# A nanobody against SoxS, side chain by side chain

Our target is the regulatory protein SoxS. The site we are looking at combines an exposed strand, a neighbouring helix with hydrophobic side chains, and loops carrying charged and aromatic residues.

Here is the target sequence: MAVSRAGALVAGVAALLASGAATAETGAGAGKLRLLMVEQPGCEWCAAWDAAVGPAYPLTEEGRAAPLERVDILAVRGLALDLDRPARYTPTFILLRGDAELGRIEGYPGEDFFWGLLGRMLEEAGAR

And here is our starting binder, a nanobody of 123 residues: EVQLVESGGGLVKPGGSLRLSCAASGFTFSIRIMAWFRQAPGKEREFVSAILRDGGTYYADSVKGRFTISRDNAKNSLYLQMNSLRAEDTAVYYCAAYRPGSFSFYPFGPDVWGQGTLVTVSS

A model of the two together, with the target as the first chain:
Amino acid sequence: MAVSRAGALVAGVAALLASGAATAETGAGAGKLRLLMVEQPGCEWCAAWDAAVGPAYPLTEEGRAAPLERVDILAVRGLALDLDRPARYTPTFILLRGDAELGRIEGYPGEDFFWGLLGRMLEEAGAR
Amino acid sequence: EVQLVESGGGLVKPGGSLRLSCAASGFTFSIRIMAWFRQAPGKEREFVSAILRDGGTYYADSVKGRFTISRDNAKNSLYLQMNSLRAEDTAVYYCAAYRPGSFSFYPFGPDVWGQGTLVTVSS
């Protein structure tokens, strides 16, 4: 298998993934968590989240456990995620393990409630 | 069988109070986010309030300071204390539960609904 030796090691093709859709999760931390923020230009509630939570998010335990990834609502389908349902609202925060949805928050409920909701989602994800 | 059953609705004058109850059965109440929604005649169902399993609460702006959501996990019950009622609070009030790990302000979010209890605020 010349390809797997020369390419797979550097490209992470992981010949091990015959049926898996290619994902952002290459070669590292299968089952790693991330928080996908579905957003769009002109979204007032997205701007409210950015002002209140965004700057702090990467500095928190929650943000380290589930690093933020942003996506425009029109681009979500291109990520080939295993979502429970389409993302129809912005902001929508989807907790992912790999490409699989573990839970979501549709809308921005203000800072205190957002942290409470996310904390619950992360706790349930860790209990698995 | 999964059920939510609301009670406590009725006719009340403006400025009055009511306390709604919701009895849950057939699922693990204590791990669910619980919420109240309402639907006024001719309008879409709208979010009123939610409570986390640990007691954290959220309220729609229109009811903040007047309504108080609470839960009793030992009794599998959700409550809504409604004070300083106004004519615009007239609606059918619904108890709702979310799947673990999910929340939404939109009516599509909850996976279990009660049948509703009518609150009428009128002179």

Every structure and binding effect we discuss is computed, and none is measured. Residues are numbered sequentially along each chain, without an antibody numbering scheme. Each step mutates the best binder so far, which I call the reference.

## The helix and the flanks of the site

We begin with L52A. The binder's Leu52, in CDR2, rests against Phe113, Gly116 and Leu117 of the target helix. We try alanine, and binding drops, per the model, so we keep leucine. The variant has no reliable pose to inspect, but a methyl group is probably too short to cover that hydrophobic surface.

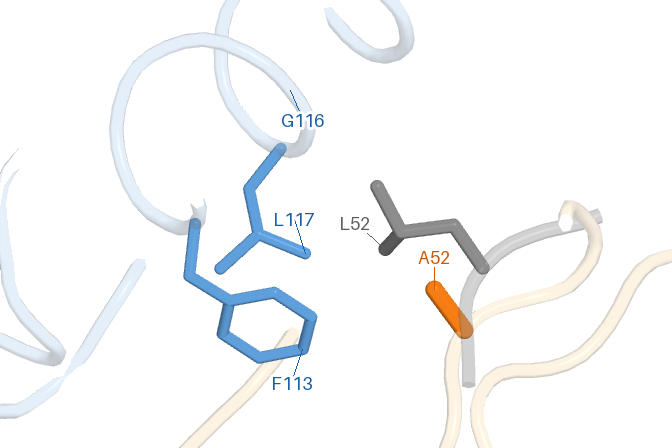
L52A beside target Phe113, Gly116 and Leu117, with the old side chain in gray, the new one in orange and target residues in blue. Dashes in these pictures mark polar contacts in a single prediction; the text counts only contacts that most of the models share.

Next is R99H, in CDR3, where the binder's Arg99 only grazes target Asp84. The predicted outcome is a less stable complex, and arginine stays. No trustworthy pose emerges, and so faint a contact does not explain the loss. Perhaps arginine helps shape its own loop.

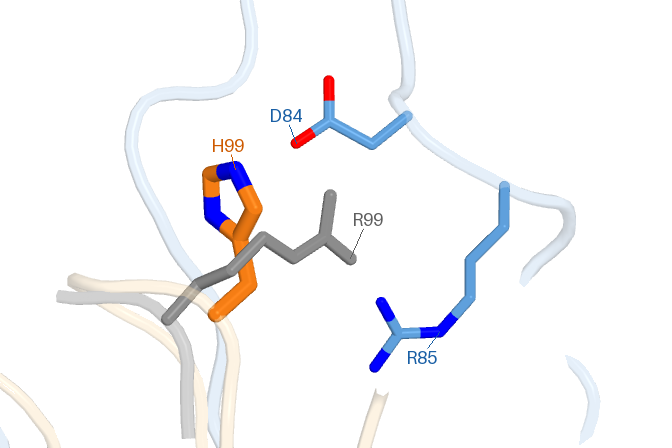
R99H, shown with target Asp84 and Arg85.

Now take Y58M. The binder's Tyr58, in CDR2, lies against target Pro109 and Phe113. Bearing this substitution, the binder is predicted to bind with about the same strength, so the reference is unchanged. Methionine touches the same two residues, which suggests that a flexible nonpolar chain can cover them about as well as an aromatic ring.

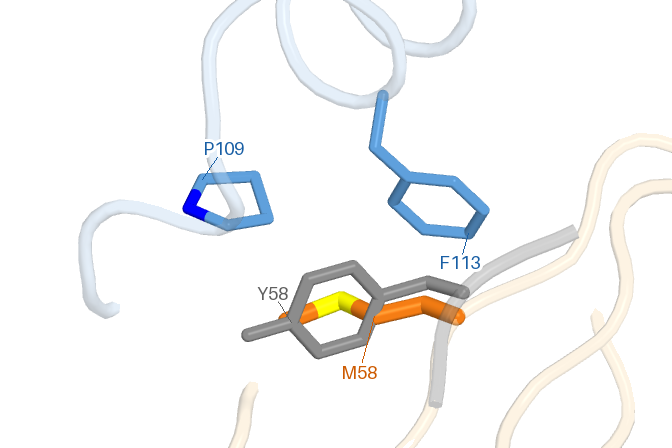
Y58M, shown with target Pro109 and Phe113.

This step pairs A50I with F105Y. The binder's Ala50, in CDR2, touches target Phe113, while its Phe105, in CDR3, sits on target Gly107 and Pro109. Carrying both, the binder forms a far weaker modelled interaction than the reference, and we drop the pair. There is no dependable pose. Both mutations add bulk, so crowding is plausible, although we cannot say which one is responsible.

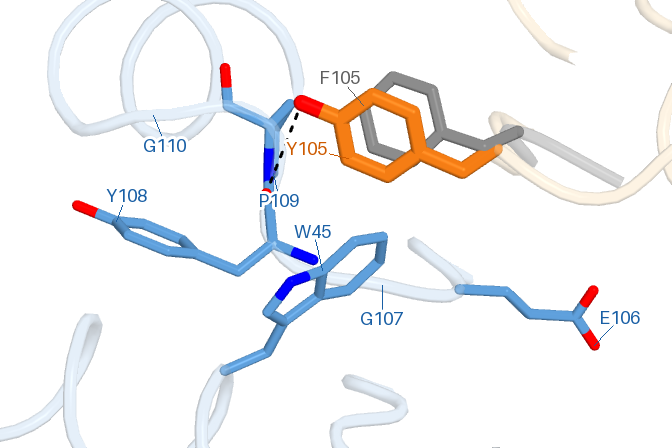
F105Y, with target Trp45 and the stretch from Glu106 to Gly110.

## CDR3 and the target's Tyr89 loop

We move along CDR3 to F108D. The binder's Phe108 leans on target Tyr89. In silico, this variant's affinity improves greatly over the reference, and it becomes our new reference.

Asp108 still lies against the target's Tyr89, but now also hydrogen bonds to it and forms a salt bridge with target Arg88. A phenyl ring can make neither bond. These gains apparently outweigh the cost of placing a negative charge near target Glu106.

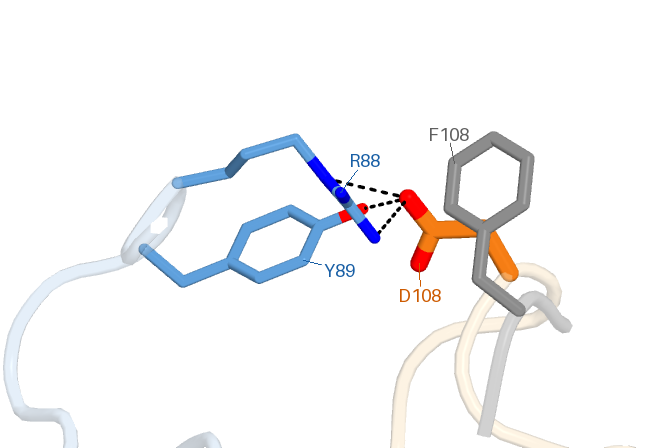
F108D, shown with target Arg88 and Tyr89.

Then come P100H and Y106F, both in CDR3. The binder's Pro100 brushes target Leu102, and its Tyr106 rests on target Tyr89 and Glu106. We try the pair, and predicted binding holds steady, so neither is carried forward. His100 makes only a glancing contact with target Glu124, while Phe106 keeps both of the tyrosine's partners. The ring seems to matter more here than its hydroxyl.

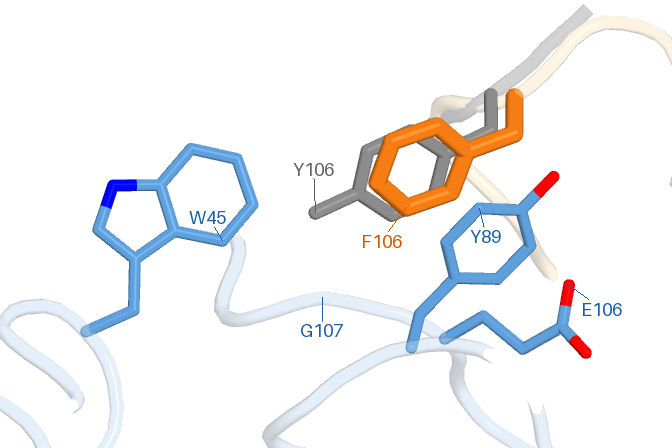
Y106F, among target Trp45, Tyr89, Glu106 and Gly107.

## Across the strand and the helix

Consider Y58K with F103R. In this reference, the binder's Tyr58 touches target Phe113. Its Phe103, in CDR3, contacts target Phe113 and Leu117, and pairs backbone to backbone with Arg104 and Glu106 of the target strand. The computed outcome is a severely destabilized complex, and we set it aside.

No convincing pose remains. Both mutations bring a positive charge to a hydrophobic patch, where giving up water is likely to be costly. Their separate effects are unknown.

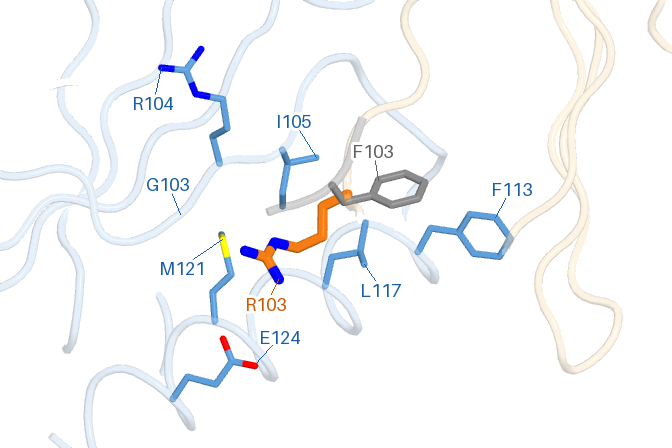
F103R, with target residues including Arg104, Ile105, Phe113, Leu117 and Met121.

Back in CDR2, we have R53S. The binder's Arg53 forms a salt bridge with target Glu124 and lies against the like-charged target Arg120. With serine there, the binder is predicted to bind more strongly, and R53S joins F108D in the reference.

Ser53 scarcely reaches the target's Arg120, and the salt bridge is gone. I infer that relieving the repulsion between two arginines is worth more than that bridge.

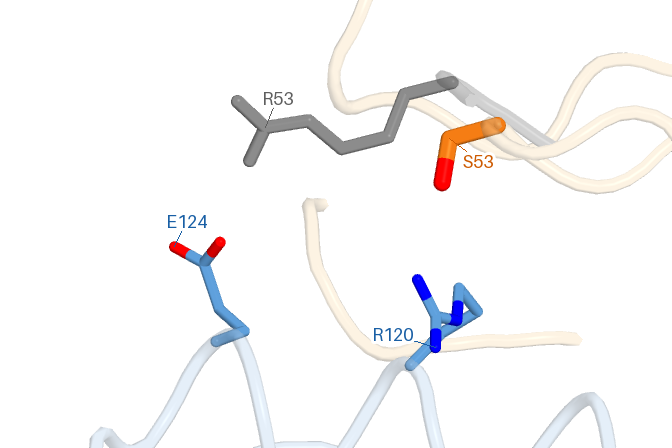
R53S, shown with target Arg120 and Glu124.

What about S104R? The binder's Ser104, in CDR3, nestles against target Glu106 and hydrogen bonds to it. Carrying arginine, the binder forms a much weaker predicted interaction, so serine stays. You might expect arginine to pair with that glutamate, yet the variant finds no reliable pose. The space may be too tight for a long side chain, and nearby target arginines may repel it.

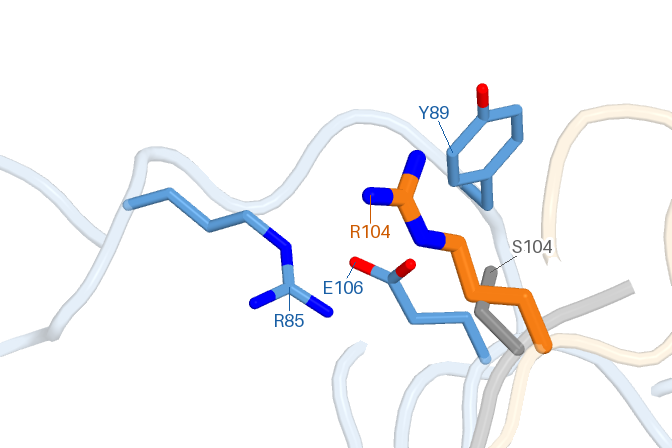
S104R, shown with target Arg85, Tyr89 and Glu106.

We turn to D54W, in CDR2. In the current reference, the binder's Asp54 contacts target Arg120 and forms a salt bridge with it. In silico, affinity declines, and we keep aspartate. Trp54 lies against target Gly116 and Arg120, but the larger surface apparently does not repay the lost charge pairing.

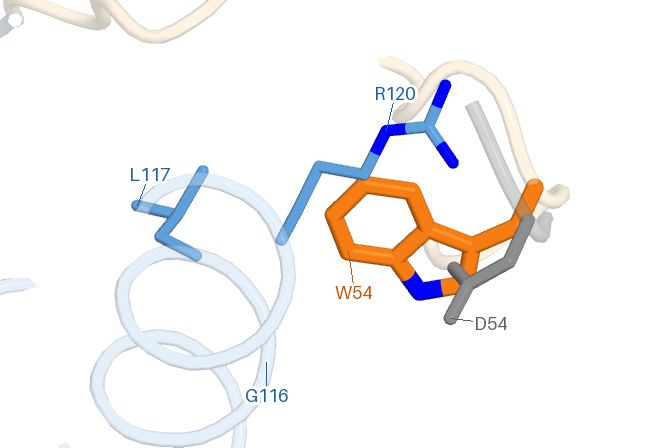
D54W, shown with target Gly116, Leu117 and Arg120.

Now we combine L52R and F105L. The binder's Leu52 covers target Phe113, Gly116 and Leu117. Its Phe105 sits on target Gly107 and Pro109, with a hydrogen bond between its backbone and that of target Glu106. We try the two together, and binding rises, per the model. Both enter the reference.

Arg52 keeps the helix contacts and adds a hydrogen bond to the backbone of target Asp112. Leu105 preserves the contacts phenylalanine made. Elsewhere, the binder's Ile33, Ala50 and Phe103 gain contacts with target Leu117, Phe113 and Pro109, respectively, while its Ser102 loses a hydrogen bond to the backbone of target Arg104. The interface may be settling more snugly, but the credit belongs to the pair.

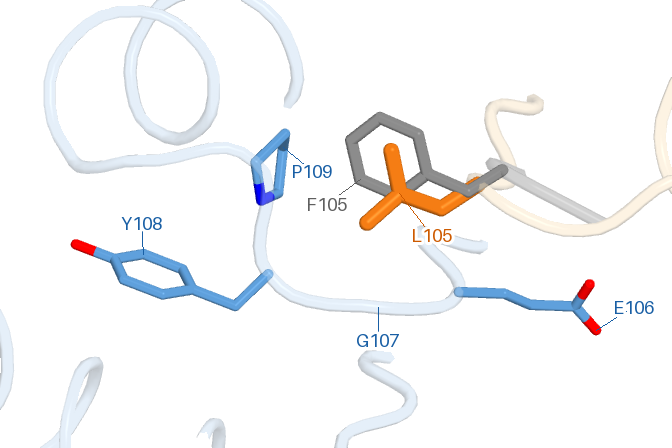
F105L, beside target Glu106, Gly107, Tyr108 and Pro109.

Our next step is F103E with S104Y. The binder's Phe103 now touches target Pro109, Phe113 and Leu117 while pairing with the strand, and its Ser104 hydrogen bonds to target Glu106. The mutations are predicted to destabilize the complex greatly, and neither is kept.

Without a dependable pose, we can only reason from chemistry. Glutamate puts a charge into a hydrophobic spot, and tyrosine needs far more room than serine. Either could disturb the backbone pairing.

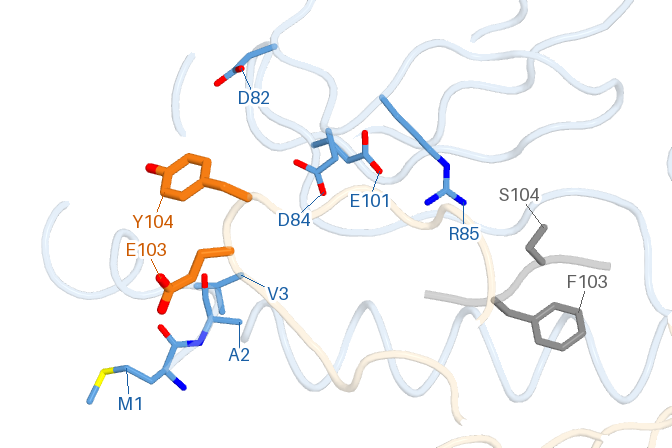
The F103E and S104Y variant laid onto the earlier design's pose, with target residues including Asp82, Asp84, Arg85 and Glu101.

## The strand and its charged surroundings

Here we take I51L with D108R. The binder's Ile51, in CDR2, hardly meets target Phe113, while its Asp108 bonds to target Arg88 and Tyr89, close to target Glu106. Bearing both substitutions, the binder has roughly unchanged predicted strength, and the reference stands.

Leu51 remains peripheral. Arg108 forms a salt bridge with target Glu106, hydrogen bonds to the backbone of target Pro86 and lies along target Arg85, Arg88 and Tyr89. It also comes near the positive charges of the target's Arg85, Arg88 and Arg104. This region offers partners of both signs, which may explain why a charge reversal is tolerated.

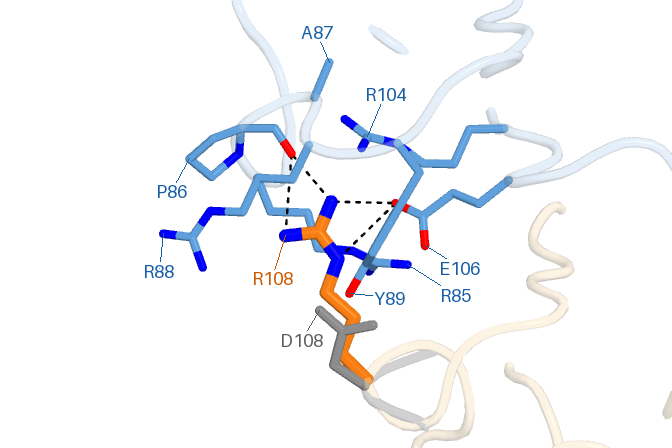
D108R, among target residues including Arg85, Pro86, Arg88, Tyr89, Arg104 and Glu106.

On to S102R, in CDR3, where the binder's Ser102 just skims target Arg104. Carrying arginine, the binder forms a modelled interaction that about matches the reference, so we retain serine. Arg102 makes salt bridges with target Asp84 and Glu101, hydrogen bonds to the backbone of target Leu102 and touches target Gly103. Those contacts do not explain the flat result. Possibly the cost of dehydrating and ordering a flexible side chain cancels them.

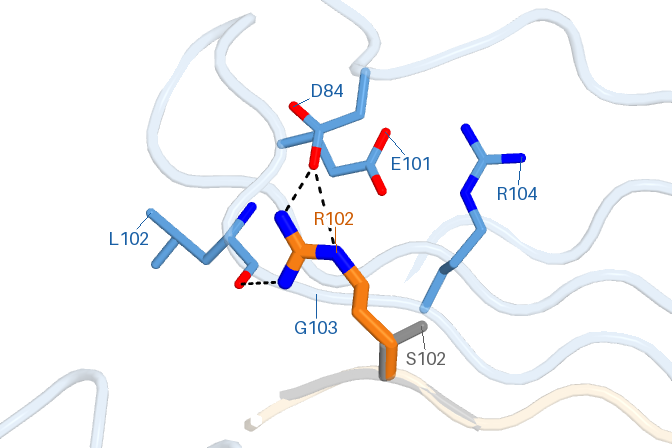
S102R, with target Asp84 and the stretch from Glu101 to Arg104.

Now look at G101E with Y106I, both in CDR3. The binder's Gly101 shares a backbone hydrogen bond with target Arg104, and its Tyr106 rests on target Tyr89 and Glu106. In silico, affinity declines sharply, and we discard the pair.

The variant cannot be placed with confidence. Glycine may permit a close approach or a backbone shape that glutamate cannot, and branched isoleucine may be a poor substitute for a flat ring. This step does not separate those possibilities.

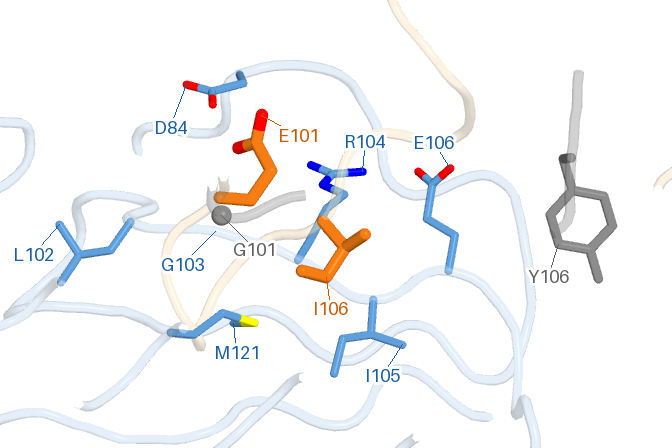
The Y106I and G101E variant laid onto the earlier design's pose, with target Asp84, Leu102 through Glu106, and Met121.

## CDR2 at the start of the helix

We return to CDR2 for R52L and Y58H. The binder's Arg52 lies along the helix and bonds to the backbone of target Asp112, while its Tyr58 covers target Pro109 and Phe113. We try both, and computed binding holds about level, leaving the reference in place.

Leu52 keeps the helix contacts but loses the hydrogen bond. His58 keeps the tyrosine's partners and adds a hydrogen bond to the backbone of target Pro109. One bond may offset the other, or neither may matter much, so we cannot conclude that arginine beats leucine here.

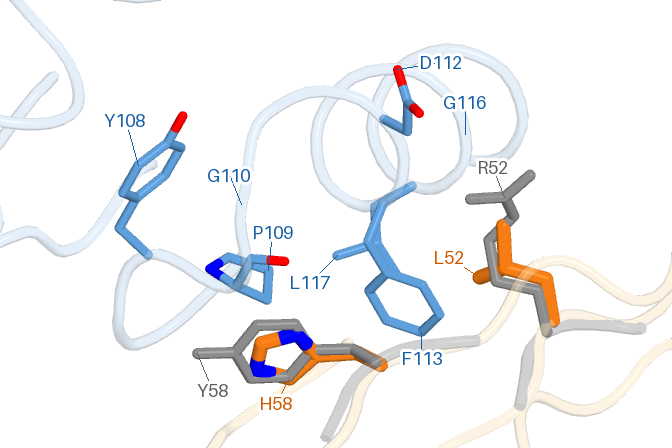
R52L and Y58H, with target residues including Pro109, Asp112, Phe113, Gly116 and Leu117.

## The whole interface

The best design in this series carries L52R, R53S, F105L and F108D. Its predicted binding is far better than that of the start, and its interface is modelled with confidence.

Here is its sequence: EVQLVESGGGLVKPGGSLRLSCAASGFTFSIRIMAWFRQAPGKEREFVSAIRSDGGTYYADSVKGRFTISRDNAKNSLYLQMNSLRAEDTAVYYCAAYRPGSFSLYPDGPDVWGQGTLVTVSS

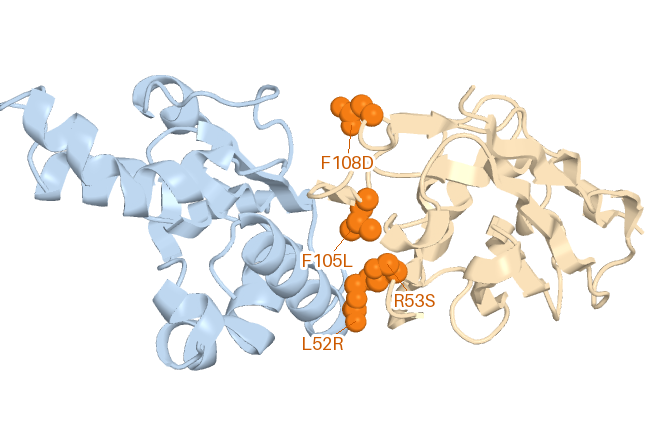
The whole final complex, with the target in pale blue, the binder in pale orange and side chains that differ from the start as orange spheres.

So what does SoxS want from a binder? The predictions favor a CDR3 whose backbone, at positions 101, 103 and 105, pairs with the target strand at Arg104 and Glu106. Along that binder loop, they favor glycine at 101, phenylalanine at 103 reaching toward the helix, a small hydrogen bonding residue at 104, a nonpolar one such as leucine at 105, and an aromatic ring at 106. Several of these preferences rest on paired mutations. The largest predicted gain comes at binder position 108, where aspartate engages target Arg88 and Tyr89, and arginine appears workable too.

Against the helix, the predictions favor keeping the binder's Ala50 small, with a longer side chain such as leucine or arginine at 52, and tyrosine, methionine or histidine at 58. Near target Arg120, they prefer serine to arginine at binder position 53, and aspartate to tryptophan at 54.

They argue against charge at binder position 103, bulk at 104, trimming 52 to alanine, and a positive side chain pressed against target Arg120. Extra salt bridges at the rim do not by themselves promise stronger predicted binding.